Mutating a nanobody against a Planctomycetota YaeQ family protein

The surface this nanobody covers on its target, a YaeQ family protein from Planctomycetota, includes a strand near the C-terminus, some neighbouring loops and a charged stretch of helix. The structures and binding outcomes described here are all computed, and none has been measured.

Target sequence: MRMGFEVSVNDYDRELYTTFKTVLEQREGESSVHVLLKVLAVAIYYEPGIVIEPVDVDPQYRPDLLVRDVSGFPKLWIECGQVTTTKLDKLASRYPDAAIAVVKRYPREVDNLYERVEKEVRRPWGITYVSFSPDFVDTAANHVSGKNTCVTILSGNEFQLVINDVHYETALYRKSHEAPGYRGKRSP

Starting nanobody: DVQLVESGGGLVQPGGSLRLSCAASGRTISNRIMGWFRQAPGKEREFVVAIGSNGNTYDAVSLEGRFTISRDNAKNTVYLQINSLRPEDTAVYYCASGRPFVNEHPFLPGSYAYWGQGTLVTVSS

Backbone model:
């Protein structure tokens, strides 16, 4: 089923104010939750050139979202919802310069995957995670229809979504892995 | 969006020091992570140093603290101070900028949306 989205992105942290328009094909068996996660990921990770579900990127795997560098190689690879540690391990190995972002519904889903990635992925330090409060995505997904008007507002860790005139708020939960051989130094 | 131009590269002697500059235009860099990467002939691009929007810095431990990043917001410029230069420091040095207010992993090239053209540093006797 084809679904239209017009998303007004208001990211105060990045001083980014833009409108993103897209038509998504909801695949057979794909939930409205997964469709909404992709739209929310666009709002959080937006930059010019972001594409949804591009083909011919990798012989085995298709990203949910992708940003390419100027040479056409993956720069930011985004996975929404379910993703295996096998896939993440192969992506991190094949695209060592790419950042990999995983977008989940709520913090426990992030923590569960994070713990497995720590054990099973050889180069986890390029993988980051974001999720929402426990009921945010599932509840908002009930308002996804064939034509959708969305406003997103991001400031700090506070995220707001207006979808088809229904307003939701959440905190963002973020996680990342430590990288060996690098150090941070506070100033001042 | 932001354009980055590196300068200050050249031929230096081992044990010497060099200061590279990265002038940014189009947008302010004060709210961005800024990083320096390098690529030696036949080698992969590698992370050198970065400075976050909050002023925290990051460096590769293998470089033994010889590389220091600083930022001058009034000039919209970042600097790379390289001390105790060695022949293995010979490389093209690239300046890179992240998106405003984004705190992503500074050591990954994918965390940076904008790149300069590079400046060559050659260390020879």
């Amino acid at each position: 089923m084809r679904m239209g989205f017009e998303v007004s992105v208001n990211d105060y942290d990045r001083e980014l104010y833009t409108t993103f328009k897209t038509v998504l094909e909801q695949r057979e068996g794909e939930s409205s939750v997964h469709v909404l996660l992709k739209v929310l990921a666009v709002a959080i990770y937006y930059e010019p050139g972001i594409v949804i579900e591009p083909v011919d990127v990798d012989p085995q795997y298709r990203p949910d979202l992708l940003v390419r560098d100027v040479s056409g190689f993956p720069k930011l690879w985004i996975e929404c919802g379910q993703v295996t540690t096998t896939k993440l391990d192969k992506l991190a190995s094949r695209y060592p310069d790419a950042a990999i972002a995983v977008v989940k519904r709520y913090p426990r889903e992030v923590d569960n995957l994070y713990e497995r990635v720590e054990k099973e992925v050889r180069r986890p330090w390029g993988i980051t995670y974001v999720s929402f409060s426990p009921d945010f995505v599932d509840t908002a997904a009930n308002h996804v229809s064939g034509k959708n008007t969305c406003v997103t507002i991001l400031s700090g860790n506070e995220f707001q979504l207006v979808i088809n005139d229904v307003h939701y708020e959440t905190a963002l939960y973020r996680k990342s892995h430590e990288a060996p051989g690098y150090r941070g130094k506070r100033s001042p | 969006d932001v354009q980055l131009v590196e300068s200050g590269g050249g031929l230096v002697q081992p044990g010497g020091s060099l200061r590279l500059s990265c002038a940014a235009s189009g947008r302010t860099i004060s709210n961005r992570i800024m990083g320096w990467f390098r690529q030696a002939p036949g080698k992969e691009r590698e992370f050198v140093v970065a400075i976050g929007s909050n002023g925290n810095t990051y460096d590769a431990v293998s470089l033994e603290g010889r590389f220091t990043i600083s930022r001058d917001n009034a000039k919209n410029t970042v600097y790379l101070q390289i001390n105790s230069l060695r022949p293995e420091d010979t490389a093209v040095y690239y300046c890179a900028s992240g998106r405003p207010f984004v705190n992503e992993h500074p050591f990954l090239p994918g965390s940076y949306a904008y790149w300069g053209q590079g400046t060559l540093v050659t260390v020879s006797s």

Numbering is sequential along each chain, with no antibody scheme. At the outset, binder Thr57, Asp59 and Val61, in and just after CDR2, pair backbone to backbone with target Lys185, Arg183 and Gly181. CDR3 reaches the target loops around Asp97 and Trp125 and the helix at Asp13 and Arg14. Each variant is made from, and compared with, the best design so far, called the parent.

Val102Tyr and Ala113Asp both lie in CDR3. Val102 has no consistent partner, and Ala113 grazes target Glu47 and Lys75. The predicted grip tightens, and this variant becomes the parent. Tyr102 brushes target Ala99, while Asp113 keeps the alanine's neighbours. Extra surface or attraction to the lysine may help, but such light contacts explain little.

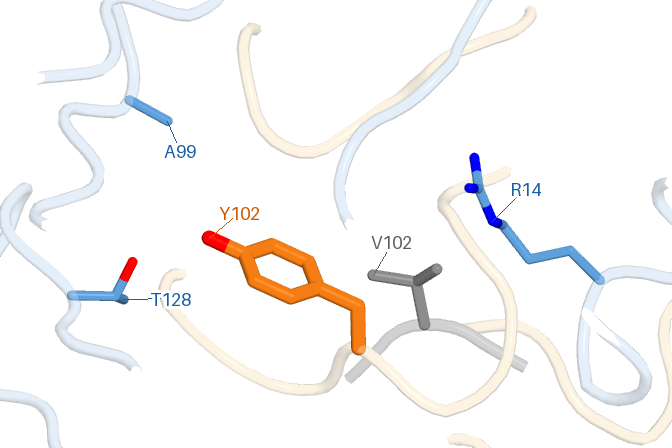
Val102Tyr, with the old side chain gray, the new one orange, and target Arg14, Ala99 and Thr128 blue. Only one of the repeated predictions is pictured each time, with dashes for its possible hydrogen bonds; the discussion ignores those that don't recur across predictions.

Phe101Tyr and Leu108Phe alter a CDR3 phenylalanine with no stable contact in this parent and a leucine resting on target Gly126. Against the parent, the variant is at a large disadvantage in predicted binding. It cannot be placed reliably, so crowding of the glycine's loop by the new ring is only a guess.

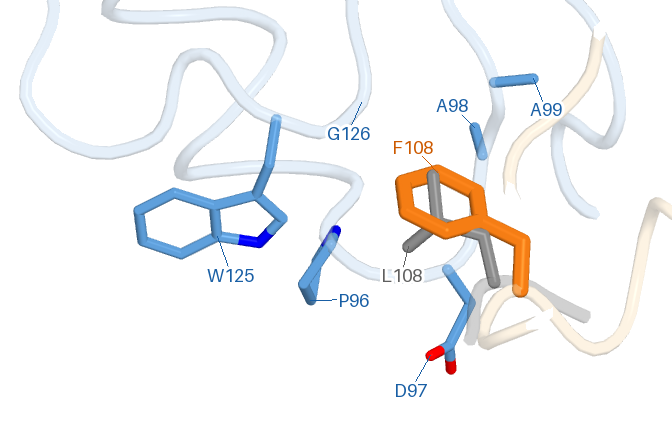
Leu108Phe beside target Asp97, Ala99, Trp125 and Gly126.

Thr57Asp and Phe107Met span CDR2 and CDR3. Thr57 pairs with the backbone of target Lys185, and Phe107 nestles among target Trp125, Ala179 and Tyr182. What the pair does is lower predicted affinity sharply. No trustworthy pose emerges. Methionine may fit the aromatic neighbours poorly, and aspartate generally suits a strand less well than threonine.

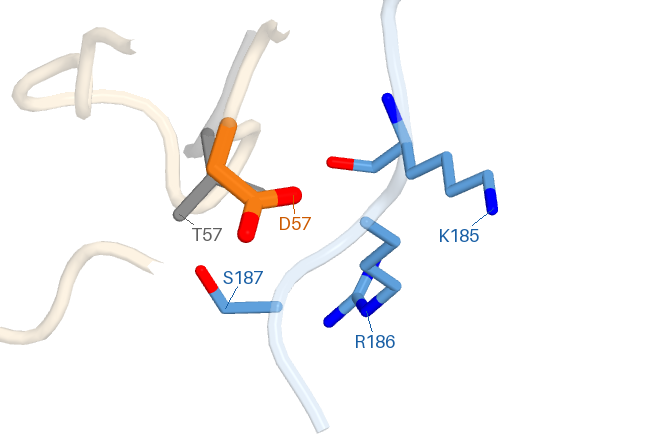
Thr57Asp beside target Lys185, Arg186 and Ser187.

Tyr58Phe removes a hydroxyl from the CDR2 ring lying on target Gly184, while Phe101Trp enlarges a residue without a regular partner. Predicted affinity registers a decline from the parent. The variant's placement is uncertain, so contacts cannot tell us which mutation matters.

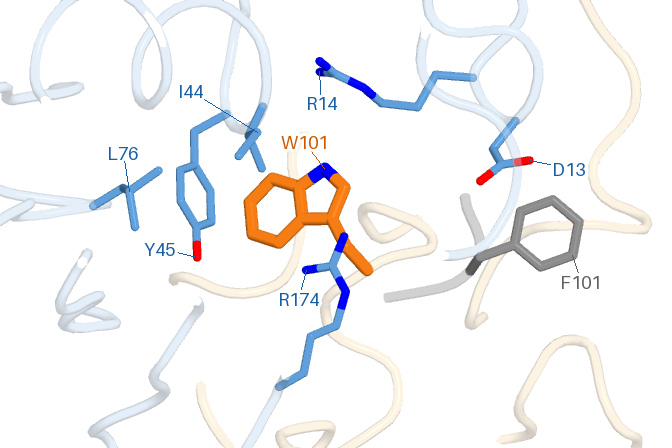
Phe101Trp, overlaid on the parent's pose, near target Asp13, Ile44, Tyr45 and Arg174.

Asn56Phe comes with Tyr102Asn. In CDR2, Asn56 leans on target Arg186 and hydrogen-bonds to the Ser187 backbone, while Tyr102 skims target Ala99. Swapping these in leaves an about equally good predicted binder, and the parent stays. Phe56 lies along target Gly184 to Arg186, and Asn102 finds no lasting partner. New hydrogen bonds from binder Arg32, Gly55 and Thr57 to the target backbone may offset the one lost.

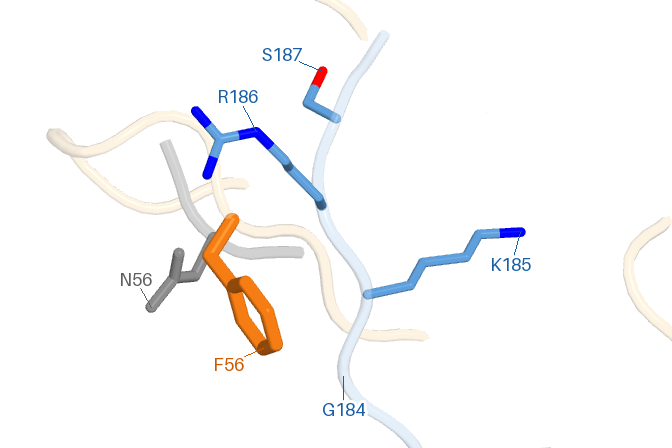
Asn56Phe alongside target Gly184, Lys185, Arg186 and Ser187.

Pro109Lys and Gly110Ile change adjacent CDR3 residues that meet target Asp97, the proline by packing and the glycine through a backbone hydrogen bond. Owing to the pair, the modelled complex weakens. Its geometry is unresolved, but proline and glycine have unusual backbone preferences that this turn may need.

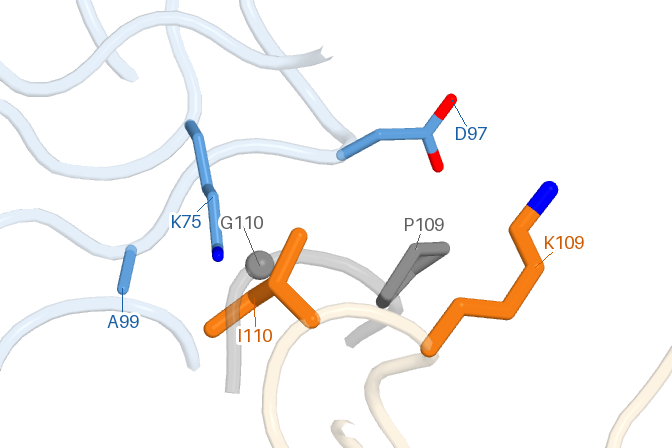
Pro109Lys and Gly110Ile near target Lys75, Asp97 and Ala99.

Arg32Asp reverses a CDR1 charge at the fringe of target Arg14, and Gly110Phe replaces the glycine bonded to target Asp97. The predicted grip loosens greatly. There is no dependable structure to inspect. A ring may not fit at the glycine's position, though the charge reversal could also contribute.

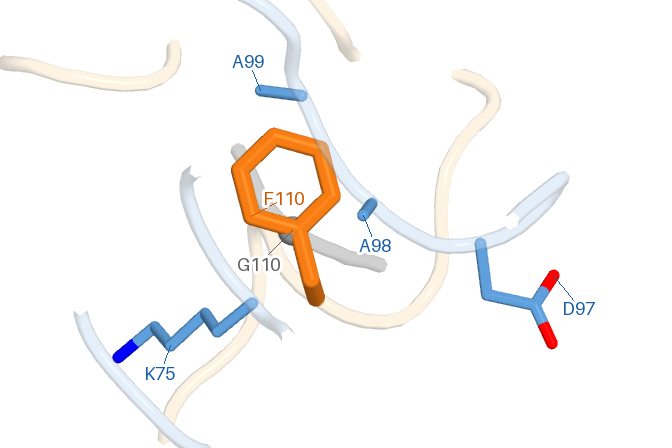
Gly110Phe near target Lys75, Asp97, Ala98 and Ala99.

Thr28Ser trims a CDR1 residue that grazes target Glu15, and Phe101Tyr adds a hydroxyl to the unengaged CDR3 ring. In predicted binding, variant and parent roughly tie, so neither mutation is kept. Ser28 has no persistent contact, and Tyr101 settles against target Asp13. This tolerance suggests that Leu108Phe was the costlier partner when paired with Phe101Tyr earlier.

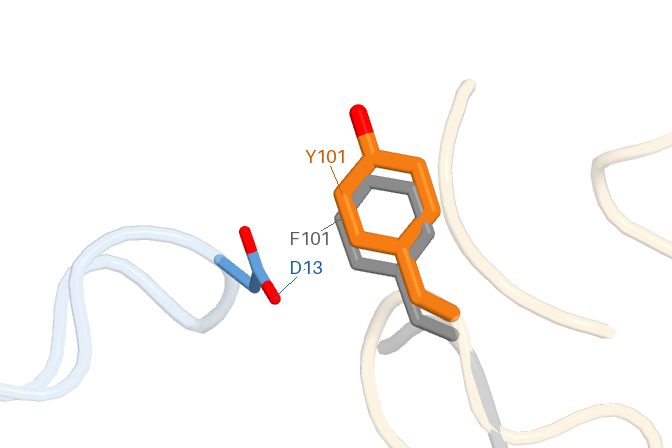
Phe101Tyr beside target Asp13.

His105Pro replaces a CDR3 histidine that lies along target Trp125 to Thr128 and hydrogen-bonds to the Trp125 backbone. The mutation raises predicted affinity and is carried forward. Pro105 sits on target Gly126 and Thr128 without that bond, and binder Arg27 now meets target Glu15. This patch seems to prefer a compact nonpolar side chain.

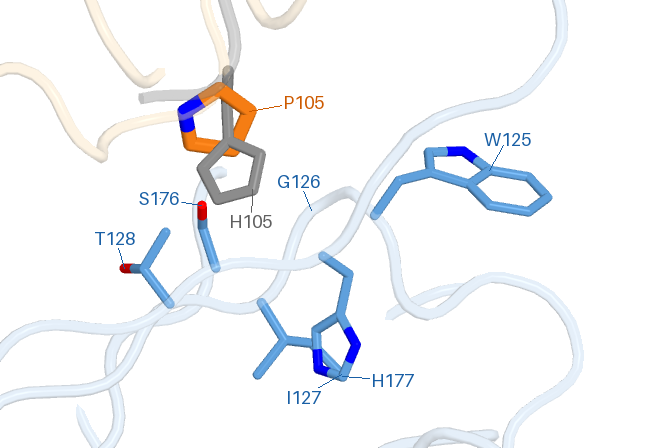
His105Pro with target Trp125, Gly126, Ile127 and Thr128.

Gly110Ala adds just a methyl group where the binder's backbone bonds to target Asp97. The affinity prediction shows a decline from the parent. Ala110 touches target Lys75, but the backbone bond is gone, as is the packing of binder Leu108 on target Gly126 and binder Pro109 on target Asp97. Even a small side chain apparently dislodges this turn, consistent with the bulkier replacements.

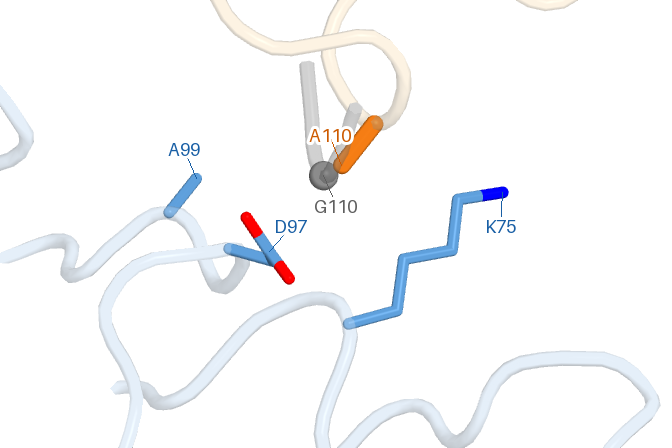
Gly110Ala near target Lys75, Asp97 and Ala99.

Phe101Asn removes a ring that, in the current parent, rests against target Arg174. Swapping it in leaves a weaker predicted binder. Asn101 turns to target Asp13 and hydrogen-bonds there, while binder Glu44 and Arg99 approach like charges on target Asp97 and Lys75. The new bond probably cannot repay the lost aromatic packing and added repulsion.

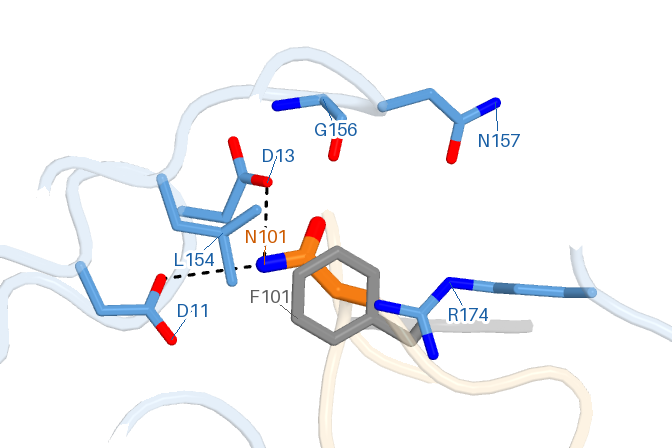
Phe101Asn among target Asp11, Asp13, Leu154 and Arg174.

Arg32Ile takes away the CDR1 positive charge that just reaches target Arg14. With this mutation the modelled complex holds about as before, and the parent is retained. Ile32 packs against that arginine, but binder Arg27 and Asn31 lose their contacts with target Glu15 and Asp13, so gain and loss may cancel.

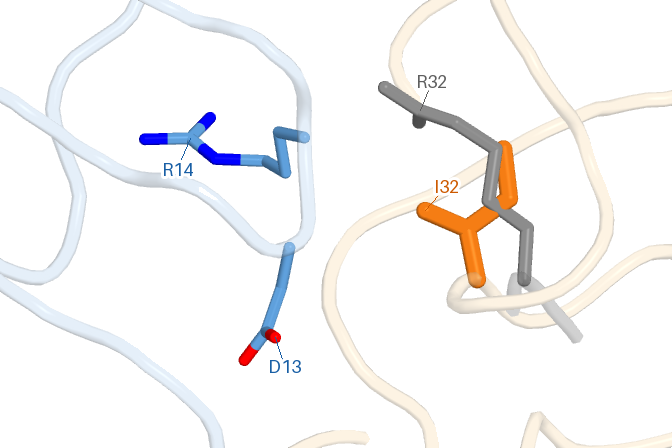
Arg32Ile beside target Asp13 and Arg14.

Thr57Gln and Tyr102Ser replace the threonine paired with target Lys185 and a tyrosine now brushing target Asn157. The predicted grip slackens markedly. Gln57 keeps the backbone bond and even packs against the lysine, while Ser102 has no regular partner. These contacts do not explain so large a loss.

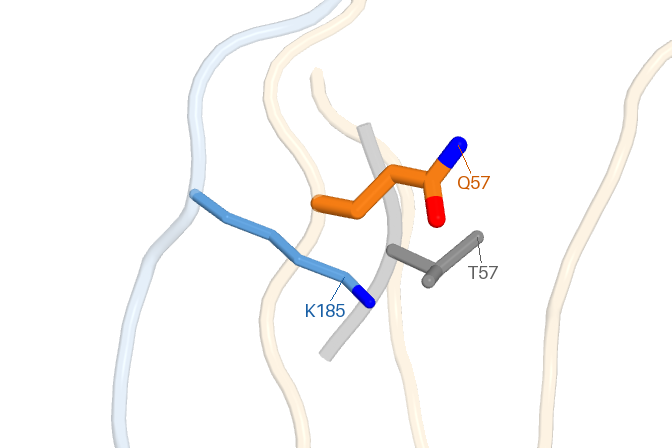
Thr57Gln beside target Lys185.

Asn56Asp and Leu108Tyr change the asparagine at target Arg186 and Ser187 and the leucine lying on target Asp97 and Gly126. Predicted binding favors the parent by a wide margin. The variant has no reliable pose. An aromatic ring at binder position 108 is again suspect, although aspartate also lacks asparagine's side-chain hydrogen-bond donor.

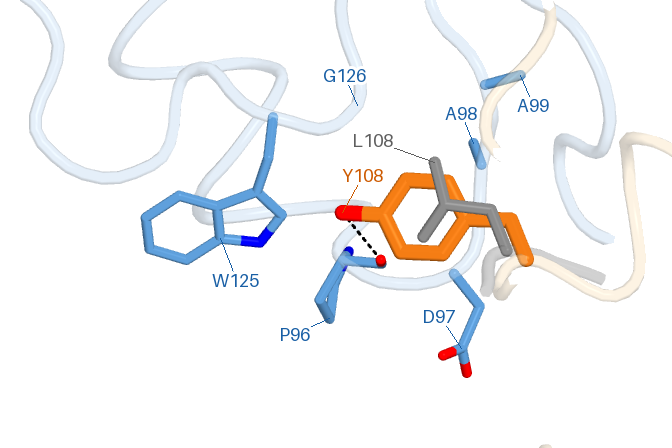
Leu108Tyr near target Asp97, Ala99, Trp125 and Gly126.

Tyr58Asn and Pro105Ile replace the ring over target Gly184 and the proline on target Gly126 and Thr128. Together they raise predicted affinity substantially, giving a new parent. Asn58 only skims target Tyr182 to Gly184, and Ile105 rests on target Thr128. Elsewhere, binder Arg99 gains a salt bridge to target Asp11 and a hydrogen bond to the Ile44 backbone, and binder Phe101 reaches target Val130, while binder Arg27 and Ala60 lose contacts. CDR3 seems to seat better, but neither mutation can be credited alone.

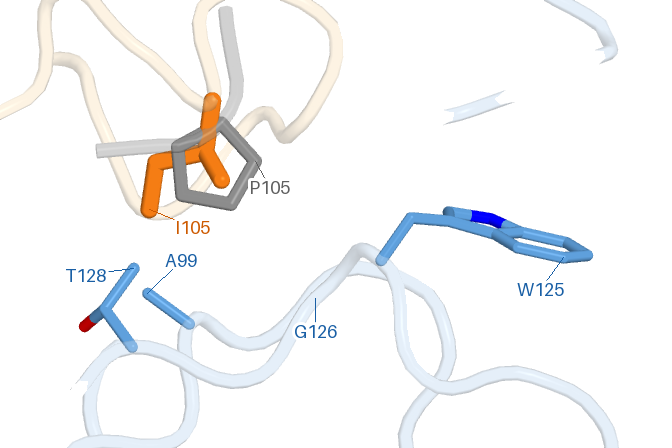
Pro105Ile with target Ala99, Trp125, Gly126 and Thr128.

Leu108Phe and Tyr112Lys both fall in CDR3. Leu108 now covers target Ala99 and Gly126, and the backbone of Tyr112 hydrogen-bonds to target Lys75. Expected affinity shows a steep decline from the parent, and no credible placement is found. Each variant with a ring at position 108 has fared badly, suggesting limited room, though each carries a second mutation.

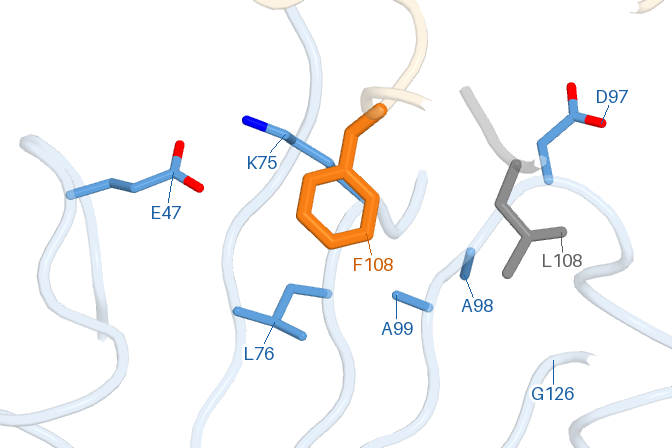
Leu108Phe, overlaid on the parent's pose, near target Lys75, Asp97, Ala99 and Gly126.

Asp59Leu is paired with Phe107Pro. Asp59 holds target Arg183 by a backbone bond and a salt bridge, and Phe107 sits among target Trp125, Ala179 and Tyr182. Swapping these in leaves a far weaker predicted binder. The nanobody adopts a different pose in which neither new residue keeps a contact, plausibly because a charge pair and an aromatic anchor vanish together.

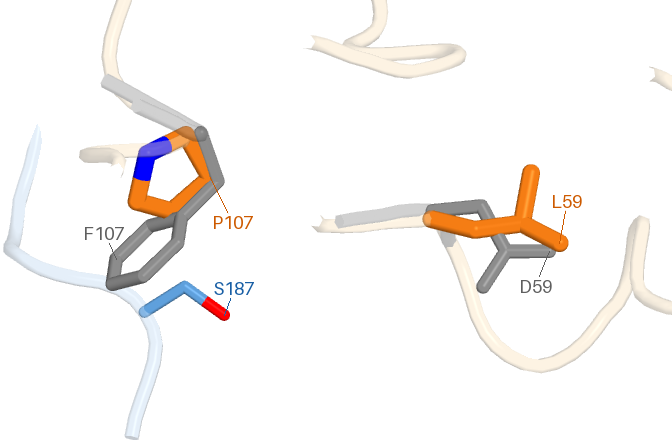
Asp59Leu and Phe107Pro, with the parent laid onto the variant's pose and target Ser187 drawn.

Gly55Asp and Phe107Tyr alter a CDR2 glycine grazing target Ser187 and the same ring at target Trp125, Ala179 and Tyr182. Owing to these mutations, the modelled complex weakens severely. Asp55 still grazes the serine, and Tyr107 keeps its neighbours and adds a hydrogen bond to the Trp125 backbone. Binder Ala60 regains target Tyr182, while binder Tyr102 leaves target Tyr45. The contacts hardly account for the drop; burying a hydroxyl or straining the glycine's turn might.

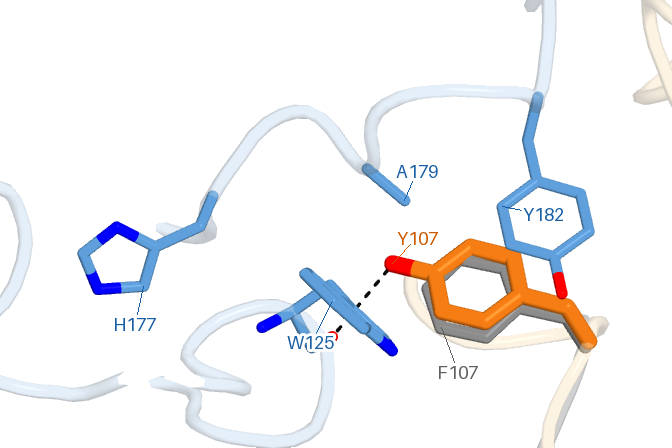
Phe107Tyr among target Trp125, His177, Ala179 and Tyr182.

The best design overall is therefore the Tyr58Asn and Pro105Ile variant. Relative to the start it carries Tyr58Asn, Val102Tyr, His105Ile and Ala113Asp, and it is predicted to bind far better, with a confidently modelled interface.

Final nanobody: DVQLVESGGGLVQPGGSLRLSCAASGRTISNRIMGWFRQAPGKEREFVVAIGSNGNTNDAVSLEGRFTISRDNAKNTVYLQINSLRPEDTAVYYCASGRPFYNEIPFLPGSYDYWGQGTLVTVSS

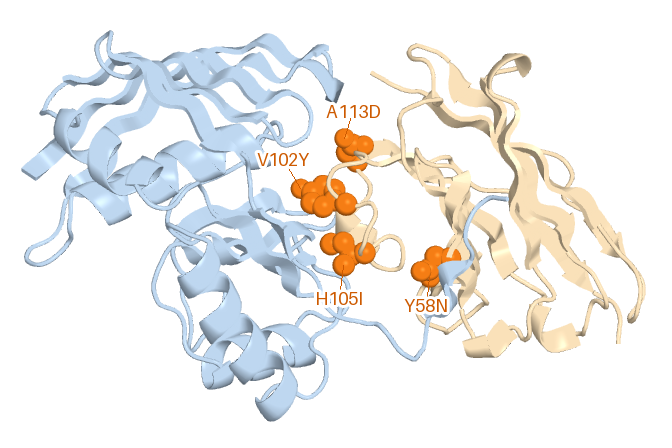
The whole final complex, with the target pale blue, the binder pale orange and side chains that differ from the start as orange spheres.

The predictions favor a binder that pairs its backbone with the target's C-terminal strand through Thr57, Asp59 and Val61, with the aspartate also bridging to target Arg183. In CDR3 they favor Arg99 reaching target Asp11, phenylalanine at 101 against target Ile44, Tyr45, Val130 and Arg174, and tyrosine at 102 beside target Tyr45. Further along the loop they favor a nonpolar side chain at 105 over target Thr128, Phe107 between target Trp125 and Tyr182, and Leu108, Pro109 and Gly110 fitted closely to target Gly126 and Asp97.

Binder positions 28 and 32 look more forgiving. Single mutations argue against adding a side chain at 110 or putting a small polar residue at 101. Paired mutations argue, less directly, against aromatic rings at 108 and against replacing Thr57 or Phe107. A new hydrogen bond alone is a poor guide here, since several variants gain one with no predicted benefit.